The target is a transcobalamin-like C-terminal domain-containing protein from a Planctomycetaceae bacterium.

Target sequence: MRSKHGHIASPNRPGPRPGFLSWSLLSIFLTTGLALTTTAKDDAASRPNEGVKMIIDYGDGVQKHFTALSWKKGMTCLDALNQAKTHPRGIRFSYRGKGARGFLTTIDGLKNEGQGKNWIYRVNGKLGDRSFAIQTLNQGDVTLWNFGQYK

Starting minibinder: NSEEEERELRRIVKEIVEYMKNSDMKELLIIHDFLDLEIEAEKDPDGEIEVIVRDENGEVVMSHRAQ

Every structure and outcome here comes from computer prediction, and none has been confirmed by experiment.

## Candidate 1: Arg10→His/Ile31→Pro/His32→Leu

Arg10, in the binder's helix, rests against target Tyr58, while Ile31 and His32, in its first strand, have no lasting contact with the target. Carrying these changes, the binder is predicted to attach more firmly and becomes the incumbent.

The binding position shifts. His10 keeps Tyr58, also touches target Val62 and hydrogen-bonds to target Asp60. A compact ring with polar nitrogens plausibly suits this partly greasy, partly acidic patch. Pro31 and Leu32 make no steady contact, but could contribute through the fold.

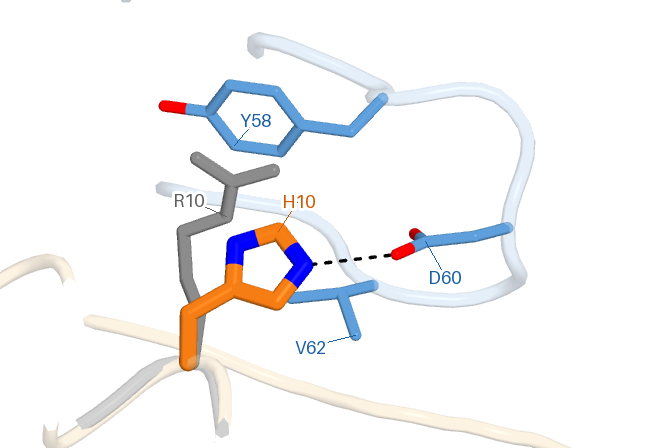
Arg10→His beside target Tyr58, Asp60 and Val62, with the old side chain gray, the new one orange and target residues blue. The close-ups each come from a single predicted structure, whose polar contacts are dashed; some don't hold up in repeat predictions, and the text doesn't count them.

## Candidate 2: Leu37→Tyr

Leu37, in the binder's second strand, lies against target Arg89. For the Tyr37 variant, the predicted strength of binding shrinks sharply.

No reliable complex emerges, so there are no new contacts to inspect. Aromatic rings often pair well with arginine, but this site may favor leucine's smaller, branched shape.

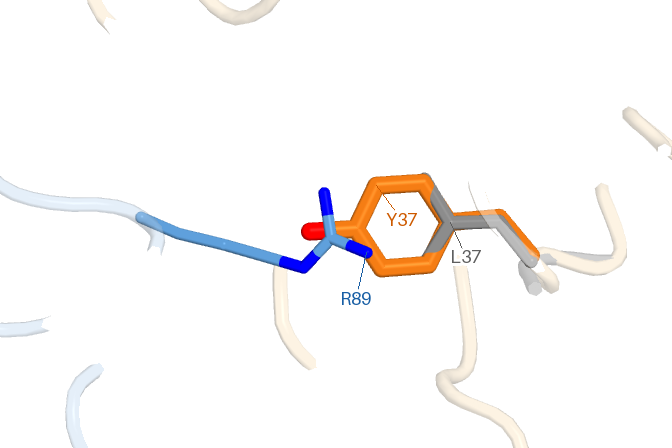
Leu37→Tyr, overlaid on the incumbent's complex near target Arg89.

## Candidate 3: Val13→Phe/Val61→Ile/His64→Arg

The binder's helical Val13 touches target Val62. In its fourth strand, Val61 pairs backbones with target His65 and touches Arg89, while His64 lies against target Gly61 and Val62 and hydrogen-bonds to the Gly61 backbone. The changes yield a binder expected to grip far less firmly than the incumbent.

Its placement is uncertain. All three side chains grow, so crowding is plausible, but none can be singled out.

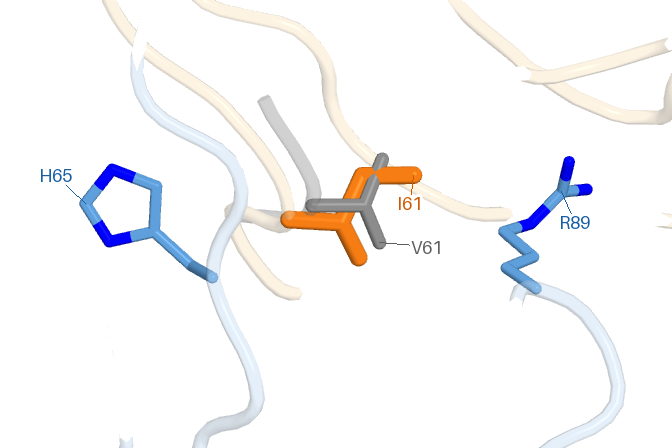
Val61→Ile, overlaid on the incumbent's complex near target His65 and Arg89.

## Candidate 4: Leu37→Trp

Here the binder leucine that meets target Arg89 becomes the largest aromatic residue. This variant is computed to bind less tightly than the incumbent.

Trp37 still touches Arg89, but the binder moves and its Leu35 loses a backbone hydrogen bond to that arginine. Both rings tried here seem to fit less well than leucine, although the contacts don't explain why the smaller tyrosine fares worse.

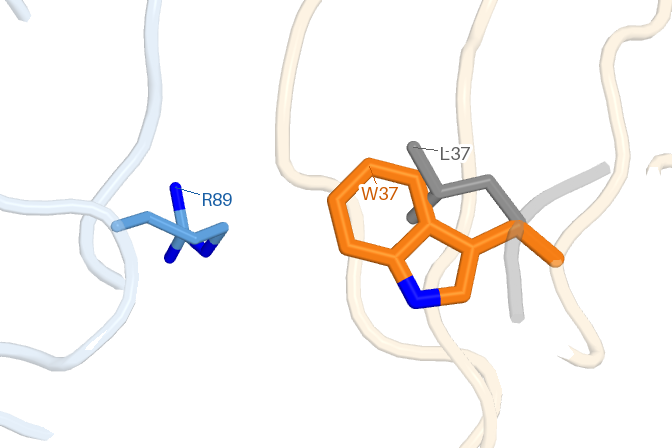
Leu37→Trp next to target Arg89.

## Candidate 5: Val13→Thr/Glu40→Phe/Met62→Leu

Binder Val13 and Met62, from the helix and fourth strand, both contact target Val62. Glu40, in the second strand, has no steady partner on the target. Introduced together, these changes are predicted to be neutral for binding, and the incumbent stays.

In the shifted complex, Thr13 only grazes Val62, Leu62 touches both Val62 and target Lys64, and binder Ile30 picks up target Leu26. Phe40 stays out of contact. Gains and losses may cancel, with leucine preserving methionine's hydrophobic role.

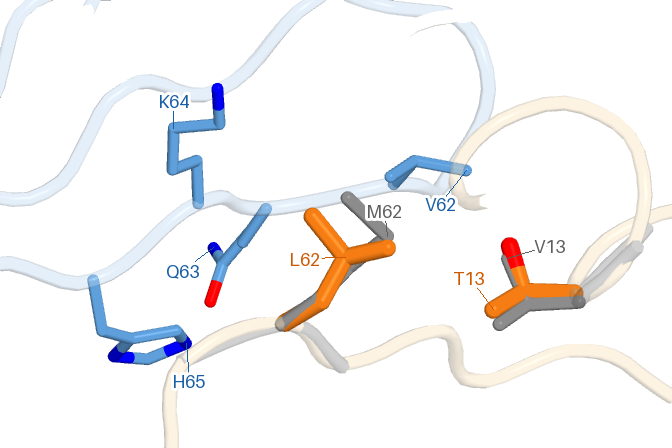
Met62→Leu and Val13→Thr beside target Val62, Gln63, Lys64 and His65.

## Candidate 6: Glu6→Asp/Leu29→Ala/Glu40→Pro

The binder's helical Glu6 lies against target Lys64 and Arg89, forming a salt bridge with the lysine. Its Leu29, in the first strand, touches target Leu26, while Glu40 makes no lasting contact. With these changes, the binder is expected to attach much less firmly.

The model cannot settle on a complex. Aspartate may fall short of the lysine, alanine gives up hydrophobic surface, and proline can disrupt a strand. Any of these could be responsible.

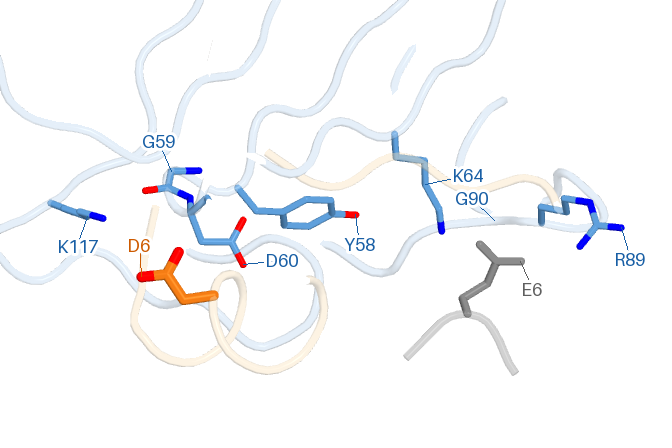
Glu6→Asp, overlaid on the incumbent's complex among target residues including Tyr58, Lys64 and Arg89.

## Candidate 7: Glu27→Tyr

Glu27, in the binder's first strand, touches target Trp23. For the Tyr27 variant, the computed strength of binding persists at about the same level, so the incumbent is kept.

The binder shifts and Tyr27 finds no steady partner. Since the Trp23 contact goes at no apparent cost, it is probably peripheral.

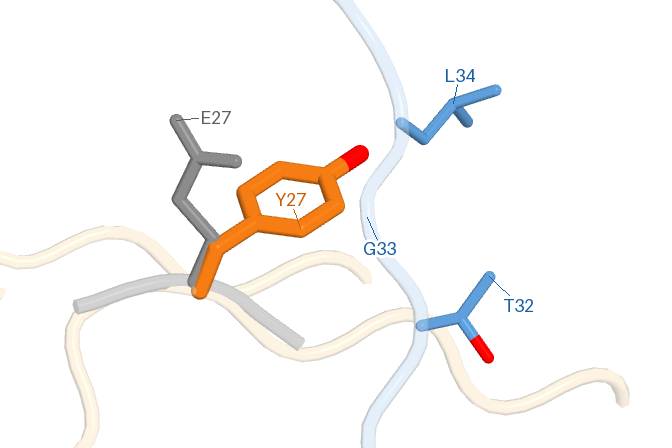
Glu27→Tyr with target Thr32, Gly33 and Leu34.

## Candidate 8: Leu29→Trp/Val60→Gly/Ser63→Asp

Binder Leu29 touches target Leu26, and Val60, in the loop before the fourth strand, leans on target His65. Ser63, within that strand, pairs backbones with target Gln63 and hydrogen-bonds to His65. The result is a binder predicted to grip less firmly than the incumbent.

It docks differently. Gly60 and Asp63 lose steady contact, while Trp29 takes over backbone pairing with target Gln63 and His65 and touches Lys64, Phe66, Arg89 and Gly90. One well-connected residue apparently cannot make up for the original arrangement.

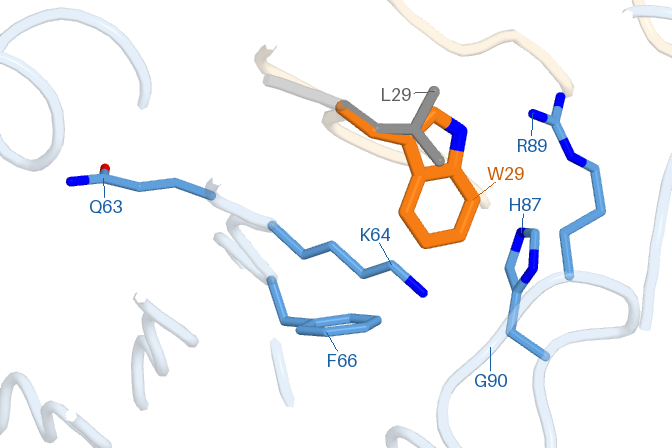
Leu29→Trp among target Gln63, Lys64, Phe66, His87, Arg89 and Gly90.

## Candidate 9: Glu3→Asp/Val61→Ile/Met62→Leu

Glu3, near the start of the binder's helix, touches target Arg92. Binder Val61 meets target His65 and Arg89, and Met62 meets target Val62. This variant is modelled as binding less tightly than the incumbent.

With the binder shifted, Asp3 adds a salt bridge to Arg92 and Leu62 touches Val62 and Lys64. Ile61 keeps the backbone pairing but loses Arg89. Because Leu62 also appears in neutral candidate 5, Ile61 is a reasonable suspect, though it is never tested alone.

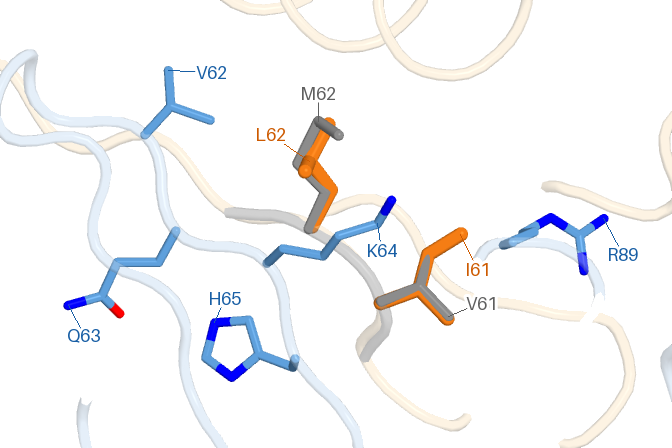
Met62→Leu and Val61→Ile beside target Val62 to His65 and Arg89.

## Candidate 10: Glu6→Tyr/His64→Asn/Arg65→Asp

Binder Glu6 forms a salt bridge with target Lys64 and touches Arg89. Binder His64 contacts target Gly61 and Val62, and its neighbor Arg65 pairs backbones with Gly61. Together, these changes are a large predicted setback for binding.

The binder moves. Tyr6 touches Lys64 without a salt bridge, Asn64 only brushes its partners, and binder Ser2 loses a hydrogen bond to the target Pro88 backbone. Asp65 keeps the pairing and hydrogen-bonds to target Gln63, but sits near target Asp57. Lost attraction and added repulsion may both contribute.

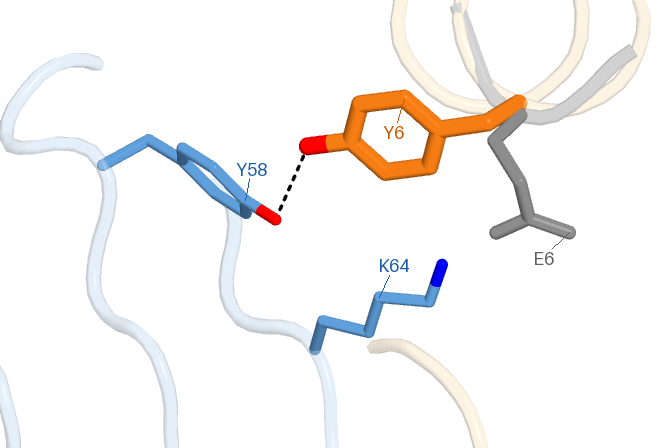
Glu6→Tyr beside target Tyr58 and Lys64.

## Candidate 11: Glu3→Ile/Glu6→Phe/Val60→Lys

Binder Glu3 faces target Arg92, Glu6 faces Lys64 and Arg89, and Val60 rests on target His65. Carrying these changes, the binder is predicted to attach far less firmly.

After a shift, Ile3 only skims target Arg92 and Asp108, Phe6 touches Tyr58 and Lys64, and Lys60 stays on His65. Binder Glu5 gains a salt bridge to Arg89 and Ser63 a hydrogen bond to Gln63, while Ser2 again loses Pro88. Stripping acids from a helix that faces basic residues is the likely problem.

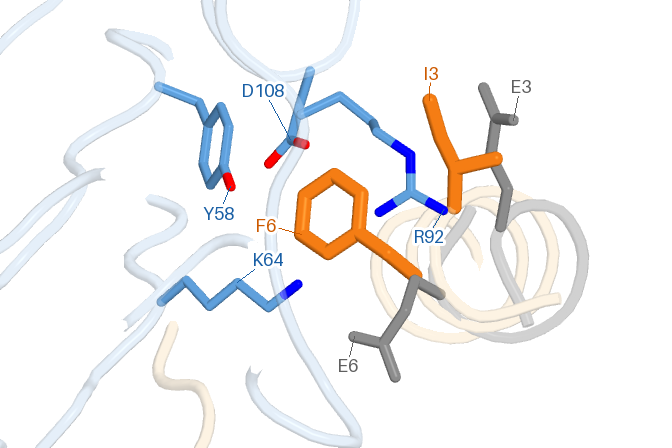
Glu6→Phe and Glu3→Ile with target Tyr58, Lys64, Arg92 and Asp108.

## Candidate 12: Ser63→Lys

Binder Ser63 pairs backbones with target Gln63 and hydrogen-bonds to His65. For the Lys63 variant, the expected strength of binding drops steeply.

No dependable docking is found. Lysine could in principle keep the backbone pairing, so the loss suggests that serine's small size or hydroxyl matters. That also fits Asp63 losing contact in candidate 8.

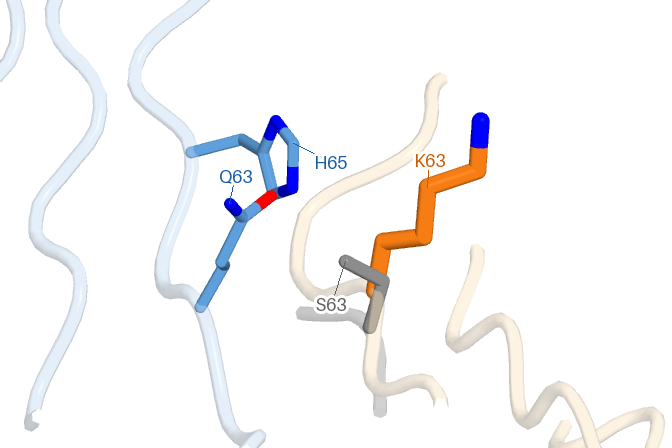
Ser63→Lys, overlaid on the incumbent's complex near target Gln63 and His65.

## Candidate 13: Met62→Ser

Binder Met62 sits against target Val62. Swapping it for serine yields a binder computed to grip much less firmly than the incumbent.

The prediction offers no trustworthy complex. A short polar side chain probably cannot cover the valine as methionine and leucine do, and it may also weaken the binder's own core.

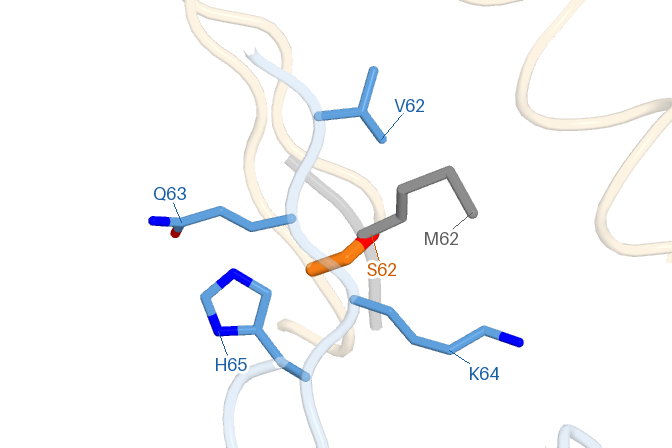
Met62→Ser, overlaid on the incumbent's complex near target Val62 to His65.

## Candidate 14: Glu15→Ala/Asp36→Gly/Glu40→Asn

The binder's helical Glu15 and second-strand Glu40 have no steady target contact, and Asp36 only grazes target Arg89. This variant is predicted to bind more tightly and takes over as the incumbent.

The binder shifts, yet Ala15 and Asn40 remain out of contact and Gly36 still just brushes Arg89, so these contacts don't explain the gain. Shedding three negative charges, or allowing more backbone freedom at position 36, might help indirectly.

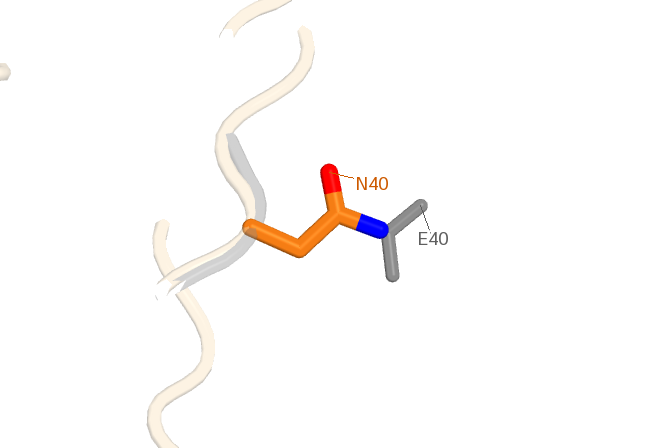
Glu40→Asn, with no target residue close enough to be drawn.

## Candidate 15: His64→Ala

Binder His64 lies against target Gly61 and Val62 and hydrogen-bonds to the Gly61 backbone. Introduced alone, alanine is a predicted improvement for binding, giving a new incumbent.

Ala64 retains only the Val62 contact, and the binder shifts. The hydrogen bond is evidently dispensable, and a small side chain may let the strands settle together better. The larger Arg64 and Asn64 both appear in poor candidates, albeit alongside other changes.

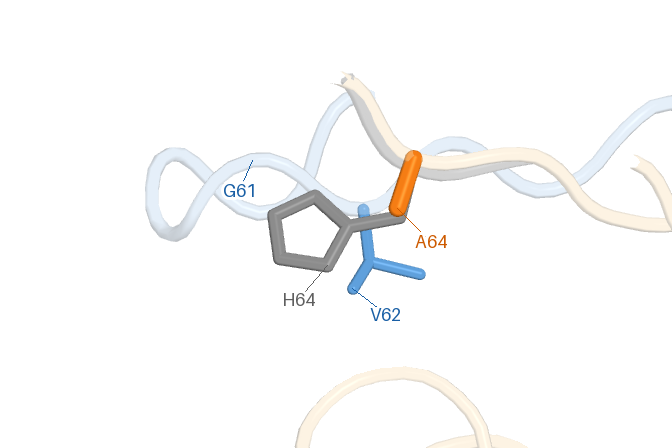
His64→Ala beside target Gly61 and Val62.

## Candidate 16: Val17→Ile/Met25→Glu/Ala64→Glu

The binder's helical Val17 and loop residue Met25 have no lasting target contact, while Ala64 touches target Val62. With these changes, the binder is expected to attach far less firmly.

No convincing complex is predicted. Glu64 would put bulk and charge beside the valine and near target Asp60, though the other two changes could also disturb the fold.

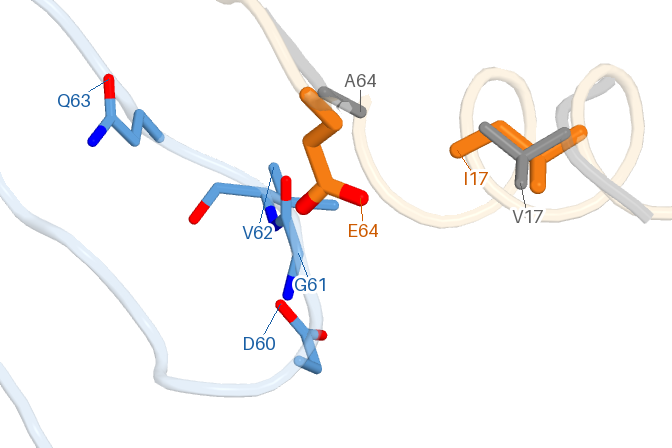
Ala64→Glu and Val17→Ile, overlaid on the incumbent's complex near target Asp60 to Gln63.

## Candidate 17: Met62→Gln

Binder Met62 still covers target Val62, and glutamine has a similar length but a polar tip. For this variant, the predicted strength of binding shrinks.

In the shifted complex, Gln62 touches target Lys64 and no longer Val62. Taken with the leucine and serine variants, this suggests that the position needs hydrophobic character as well as reach.

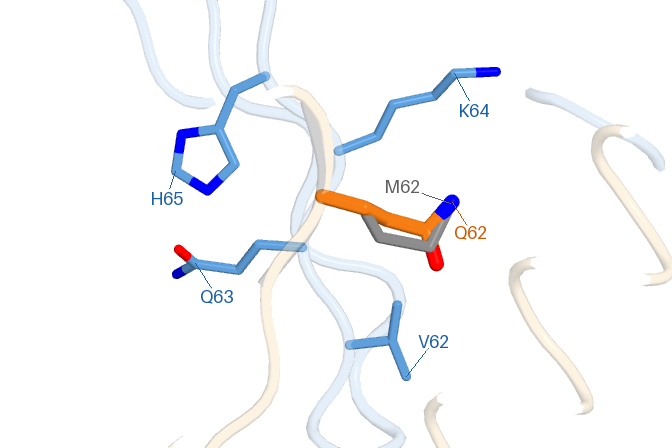
Met62→Gln beside target Val62, Gln63, Lys64 and His65.

## What this target wants

The best design is candidate 15, which carries Arg10→His/Glu15→Ala/Ile31→Pro/His32→Leu/Asp36→Gly/Glu40→Asn/His64→Ala. Its modelled interface is confident, and it is predicted to bind far better than the starting design.

Final sequence: NSEEEERELHRIVKAIVEYMKNSDMKELLIPLDFLGLEINAEKDPDGEIEVIVRDENGEVVMSARAQ

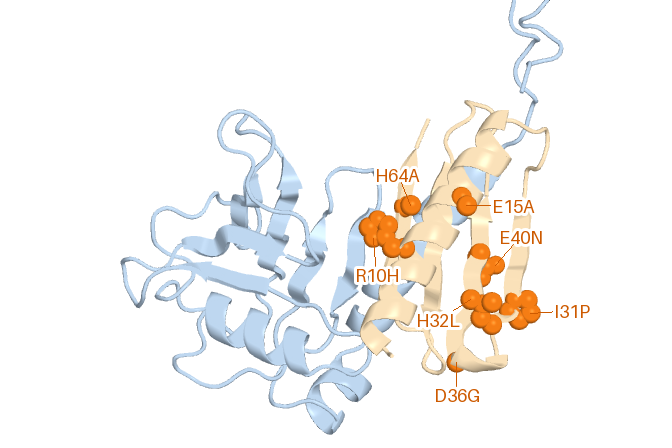
The final complex, with the target pale blue, the binder pale orange and side chains that differ from the start as orange spheres.

The predictions favor a binder strand running along the target's, with binder Val61, Ser63 and Arg65 pairing backbones with target His65, Gln63 and Gly61. On that binder strand, they favor a small hydroxyl at 63, a sizeable hydrophobic residue at 62 and alanine at 64, the last two touching target Val62. Just before it, binder Val60 rests on target His65 and Glu59 hydrogen-bonds to Thr67.

On the helix, the favored pattern matches the target's charges: binder Glu3 meets Arg92, Glu6 meets Lys64 and Arg89, and Lys14 meets Asp60. Binder His10 spans target Tyr58, Asp60 and Val62, though its benefit is never isolated. Against target Arg89, the predictions favor the binder's modest aliphatic Leu37 and Val61, along with the backbone hydrogen bond from Leu35.

The clearest things to avoid in the binder are tyrosine or tryptophan at 37, polar residues at 62 and lysine at 63. On weaker evidence from combined changes, the predictions also disfavor replacing Glu6, enlarging Val61 and putting long charged side chains at 64.